Scientist: The target is a lysozyme inhibitor LprI family protein from Desulfovibrio.

Target sequence: MNPPTGSQSTAPDADQDDFSPAQADSLFSPAYQACMDRAAGVTTDMQDCIAAELERLEKVIALKQVALAPVLGEERAKSLHEAVVAWESLRKNGSSAMYDPDGGTLSPLIASMWYLEQTARMAQWLNNLGENAE

Starting nanobody, numbered sequentially: EVQLQASGGGFVQPGGSLRLSCAASGSISSIKVIGWFRQAPGKEREFVSAIFLFFELFSYYADSVKGRFTISRDNSKNTVYLQMNSLRAEDTATYYCAPITNELTDANFPYWGQGTQVTVSS

Colleague: All structures and outcomes here are computer predictions, with no lab measurement behind them.

Scientist: The binder's F52, in CDR2, rests against the target's I110 and M113. Does binding rise after F52W?

Colleague: No, it is predicted to fall, and the model cannot place the binder reliably. The larger ring may not fit against that helix. The starting design remains our reference for comparison.

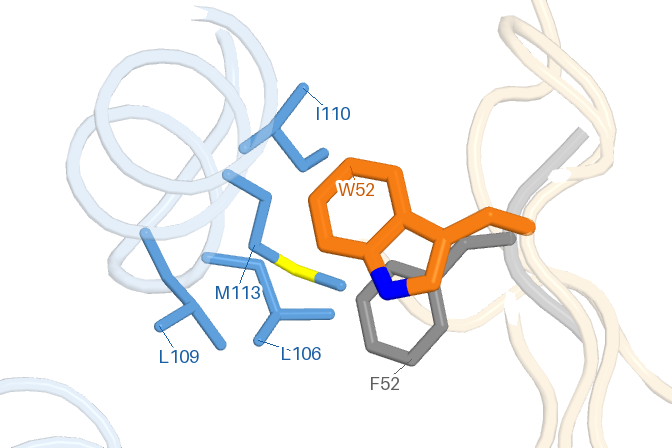
F52W overlaid on the earlier pose near target L106, L109, I110 and M113, with the old side chain gray, the new one orange and target residues blue. Here and below, any dashes link polar atoms that lie close in one sampled model; the description keeps to bonds found in a majority of the models.

Scientist: The binder's F58, in CDR2, touches target F28 and M113, while its E103, in CDR3, hydrogen-bonds to target T43 and T105. If we swap in F58G and E103Y, does it hold on differently?

Colleague: Yes, it is predicted to lose hold, with no dependable pose. Losing a ring or disturbing those hydrogen bonds could each be responsible.

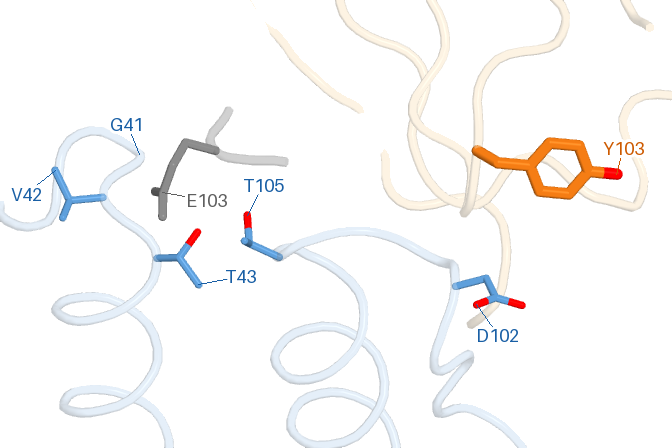
E103Y overlaid on the earlier pose near target G41, T43 and T105.

Scientist: The binder's V33, in CDR1, meets target L106 and I110. Is V33I a stronger binder?

Colleague: No, it is predicted to be weaker, and its placement is uncertain. Isoleucine adds only one carbon, so this hydrophobic spot may have little spare room.

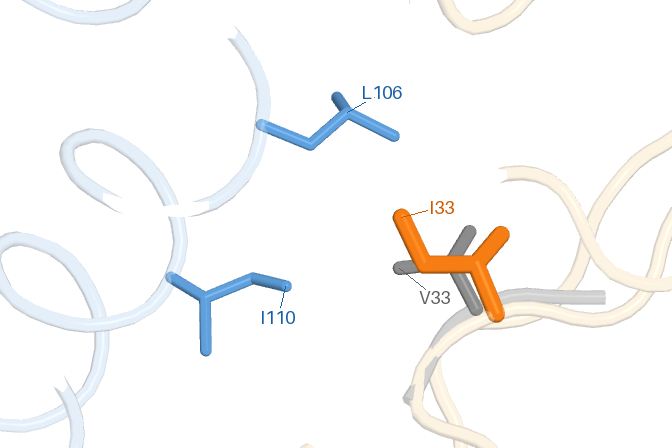
V33I beside target L106 and I110.

Scientist: In the binder's CDR2, F54 touches target M98. E56 forms a salt bridge with target R121 but also sits near the like-charged E117. Does binding rise with F54W and E56N?

Colleague: No, the prediction stays flat, so the reference stands. The pose shifts, W54 still meets M98, and N56 only grazes target D17 and F19. Losing the salt bridge may be offset by relieving the repulsion.

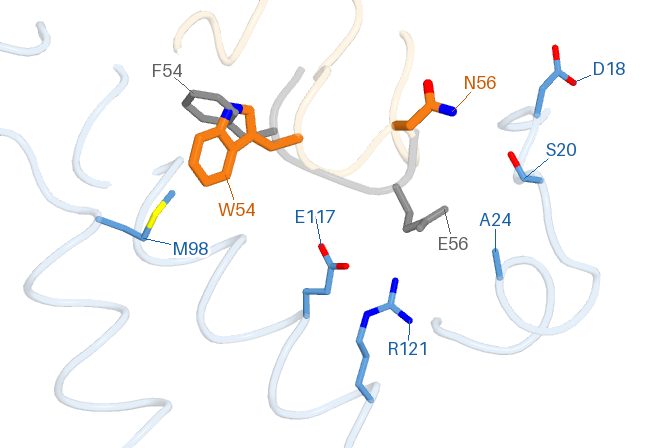
E56N and F54W with target D18, M98, E117 and R121.

Scientist: The binder's L57, in CDR2, has no lasting target contact. If we combine L57Y with F52W, replacing the ring against target I110 and M113, does the hold change?

Colleague: Yes, the predicted hold weakens, and no clear pose emerges. F52W does that alone, so we learn only that L57Y doesn't rescue it.

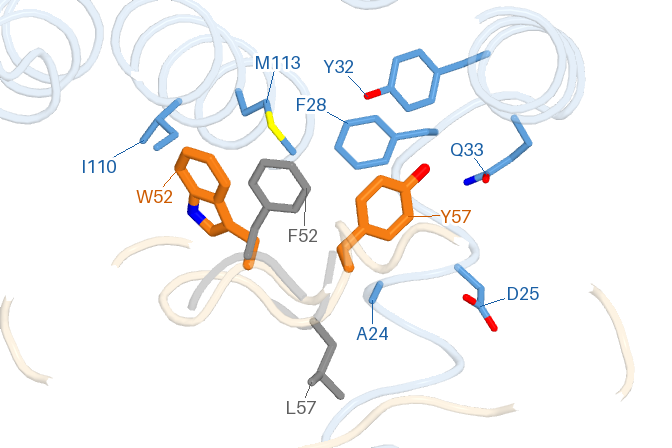
F52W and L57Y overlaid on the earlier pose near target F28, Y32, I110 and M113.

Scientist: Take the binder's F54, against target M98, and E103, bonded to target T43 and T105. Is the F54M and E103M variant stronger?

Colleague: No, it is predicted to be weaker, without a trustworthy pose. Methionine cannot reproduce glutamate's side-chain hydrogen bonds, which may matter, though F54M could contribute too.

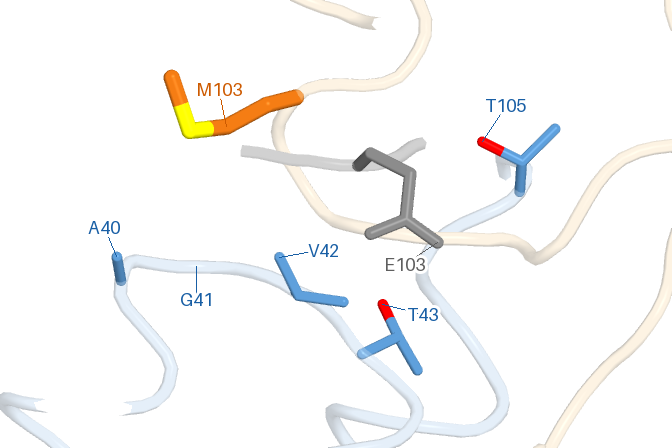
E103M near target G41, T43 and T105.

Scientist: Back to the binder's E56, beside target E117 and R121. Does binding rise after E56Y?

Colleague: No, predicted binding stays level, and the reference is unchanged. In a shifted pose, Y56 hydrogen-bonds to the backbone of target Q23 and touches L27, E117 and R121. The salt bridge seems replaceable.

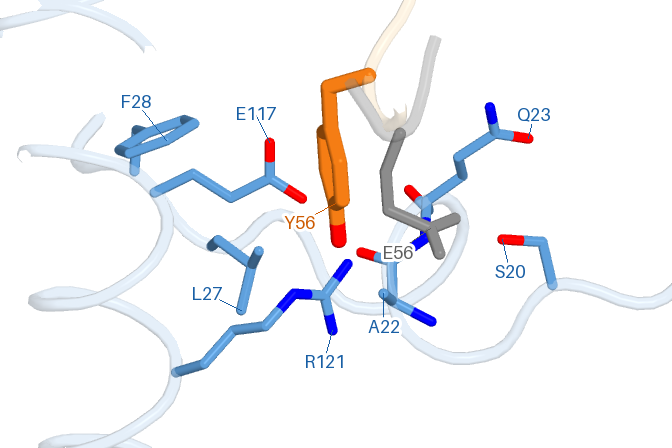
E56Y among target Q23, L27, E117 and R121.

Scientist: The binder's N102, in CDR3, hydrogen-bonds to target T105. If we swap in N102R, does it hold on differently?

Colleague: Yes, it is predicted to hold on better, and this becomes the reference. R102 hydrogen-bonds to the backbone of target D102, lies along G103 and G104, and pairs backbone to backbone with T105 and L106. Arginine's reach probably suits this glycine-rich loop, whose backbone is accessible. As the pose shifts, the binder's E103 gains hydrogen bonds to target T105 and its F52 reaches M46, while its Y60 loses bonds to A40 and G41.

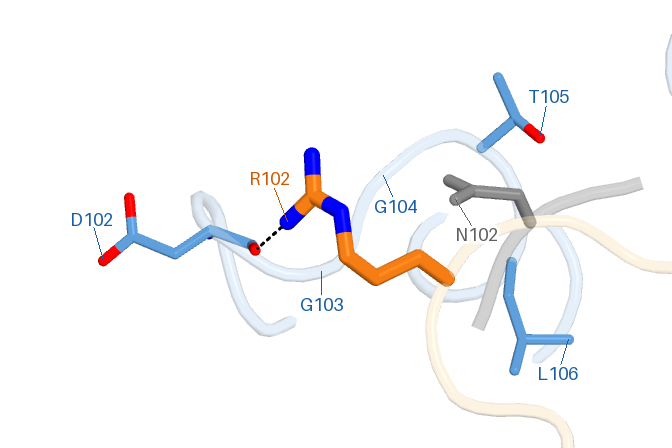
N102R along target D102, G103, G104, T105 and L106.

Scientist: The binder's K32, in CDR1, leans on target I110. Is K32Y a stronger binder?

Colleague: No, on this reference it is predicted to be weaker, and the pose is unresolved. Tyrosine can generally sit well against isoleucine, so the contacts don't explain this.

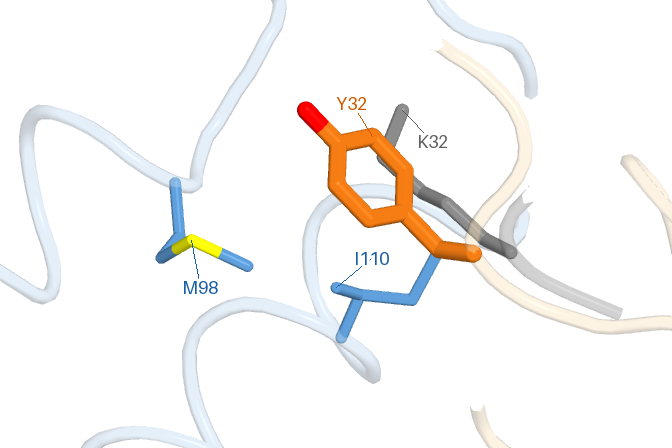
K32Y near target M98 and I110.

Scientist: The binder's R102 follows the target's D102 loop, and its E103 bonds to target T105. Does binding rise after R102H and E103D?

Colleague: No, it is predicted to fall, with no reliable placement. Both replacements are shorter and may not reach their partners, but their effects can't be separated.

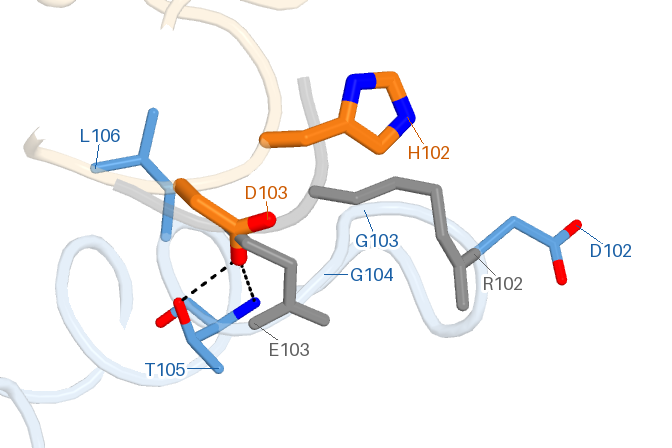
R102H and E103D beside target residues D102 to L106.

Scientist: The binder's L57 still has no steady partner. If we swap in L57M, does the hold change?

Colleague: Yes, the model has it losing hold. M57 reaches target F19, but the binder's R102 loses touch with target G104. An added contact may come at a cost elsewhere.

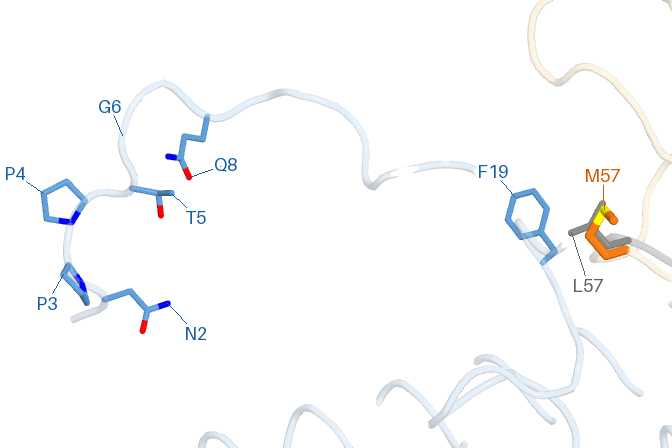
L57M near target F19 and the target's N-terminal residues.

Scientist: In CDR2, the binder's F54 now only brushes target E117, while F55 sits against I110, M113 and W114. Is the F54K and F55Y variant stronger?

Colleague: Yes, it is predicted to be stronger, and both mutations enter the reference. The pose shifts: K54 has no persistent contact, Y55 meets target M98, I110 and W114, and the binder's F58 leaves M113. Lysine may suit an exposed position while tyrosine keeps a ring on the hydrophobic patch, but neither can be credited alone.

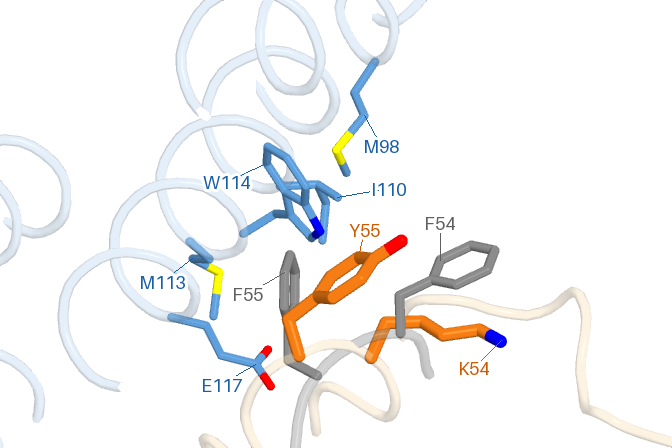
F55Y and F54K with target M98, I110, M113, W114 and E117.

Scientist: The binder's F58 now lies against target M36 and M46. Does binding rise after F58Y?

Colleague: No, it is predicted to fall sharply, and the model finds no convincing pose. The added hydroxyl may be hard to accommodate in this version of the binder, though the contacts don't show why.

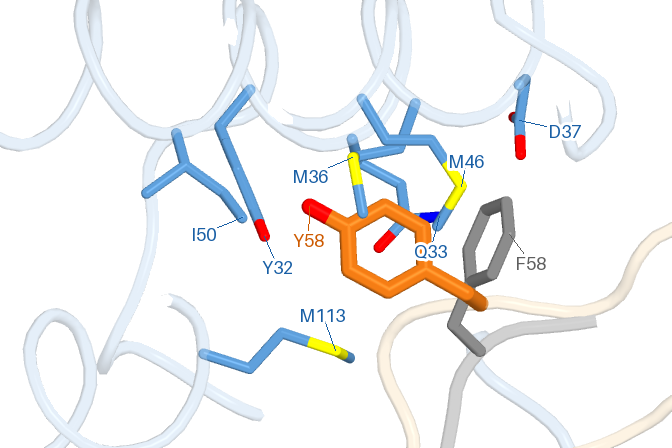
F58Y overlaid on the earlier pose near target Y32, M36, M46 and M113.

Scientist: The binder's E56 now touches target F28 and M113 and hydrogen-bonds to target Y32. Its R102 still follows the target's D102 loop. If we swap in E56I and R102N, does it hold on differently?

Colleague: Yes, it is predicted to lose hold, and it takes a different pose. I56 meets target M113 and W114, while N102 bonds only to the backbone of target T105. That fits the earlier preference for arginine, but losing the bond to target Y32 could also hurt.

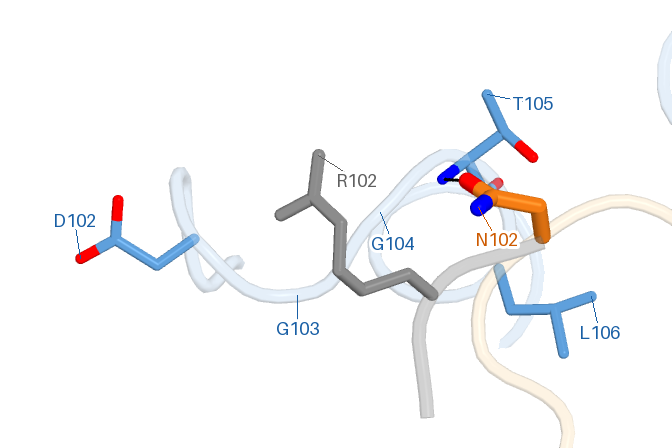
R102N beside target residues D102 to L106.

Scientist: The binder's L57 lacks a steady contact, and its T101, in CDR3, just skims target G103 and L106. Is the L57S and T101A variant stronger?

Colleague: No, it is predicted to be far weaker, with no credible pose. Such light contacts don't explain the loss. Either residue might help shape its own loop.

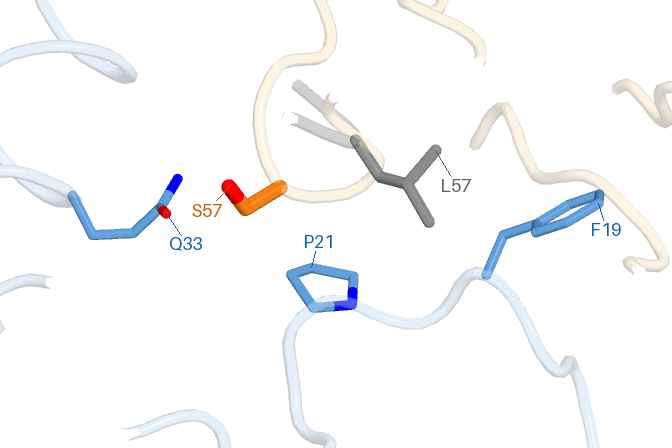
L57S overlaid on the earlier pose near target F19, P21 and Q33.

Scientist: Again take the binder's R102, on the target's D102 loop, and E103, bonded to target T105. Does binding rise with R102G and E103D?

Colleague: No, predicted binding drops steeply, and the placement is unreliable. Glycine removes the side chain and may loosen CDR3. E103D is in this design and the histidine one, so it may contribute to both losses.

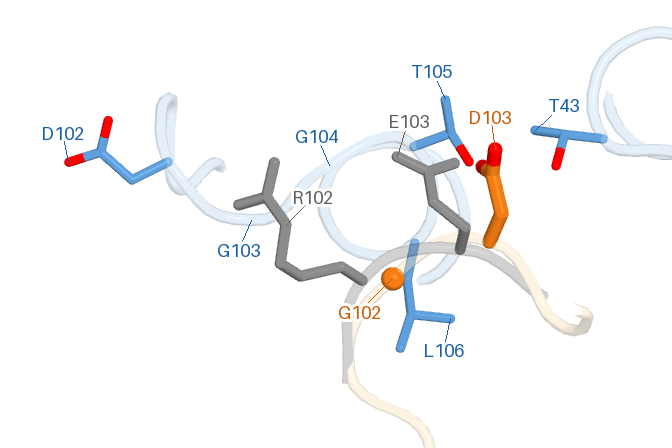
R102G and E103D overlaid on the earlier pose near target T43 and residues D102 to L106.

Scientist: The binder's K32 touches target I110, and its F58 touches target M36 and M46. If we swap in K32Y and F58Y together, does the hold change?

Colleague: Yes, it is predicted to hold on far better, making this the reference. In a shifted pose, the binder's Y32 keeps the I110 contact. Y58 stays against both methionines and adds hydrogen bonds to the backbone of target M36, A40 and G41. Yet F58Y alone is predicted to be far worse on the same reference, and K32Y alone worse on an earlier one. Perhaps the binder's Y32 favors a pose in which the Y58 hydroxyl finds partners.

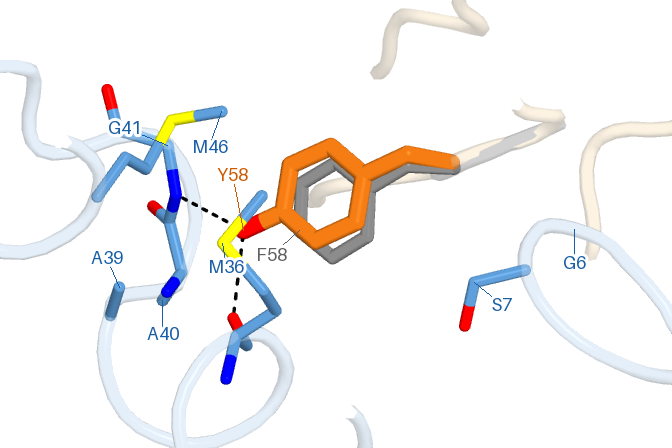
F58Y near target M36, A40, G41 and M46, with the old binder overlaid on the new pose.

Scientist: Which design is best overall?

Colleague: That one, carrying K32Y, F54K, F55Y, F58Y and N102R. It is predicted to bind far better than the start, although confidence in its interface is moderate.

Final sequence: EVQLQASGGGFVQPGGSLRLSCAASGSISSIYVIGWFRQAPGKEREFVSAIFLKYELYSYYADSVKGRFTISRDNSKNTVYLQMNSLRAEDTATYYCAPITRELTDANFPYWGQGTQVTVSS

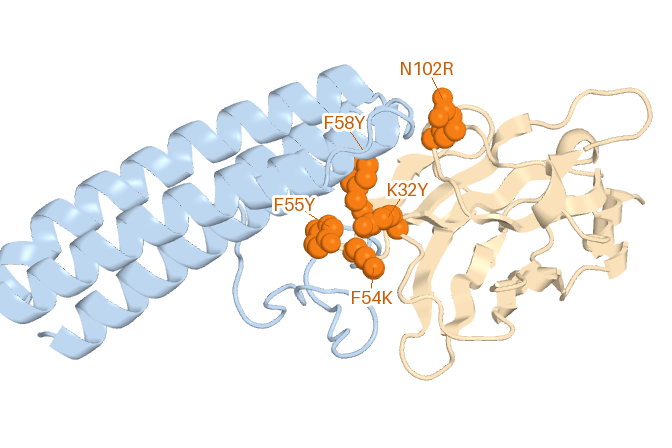
The final complex, with the target pale blue, the binder pale orange and side chains that differ from the start as orange spheres.

Scientist: So what does this target want from a binder?

Colleague: The predictions favor hydrophobic and aromatic side chains over the target's helical patch around L106, I110, M113 and W114. The binder covers it with Y32, V33, F52 and Y55, and enlarging V33 or F52 is disfavored.

Around that patch, they favor hydrogen bonds, many to the target's backbone. The binder's long R102 reaches the D102 loop, its E103 bonds to target T105, and its E56 bonds to target Y32. Its Y58 engages target M36, A40 and G41, but is favored only alongside K32Y.

Position 54 of the binder appears not to need a ring. The predictions argue against shortening R102 and suggest caution with E103 and L57, since every design changing either fares worse, though mostly with a second mutation present. They also caution against discarding a mutation on its solo result, because its value can depend on the rest of the binder.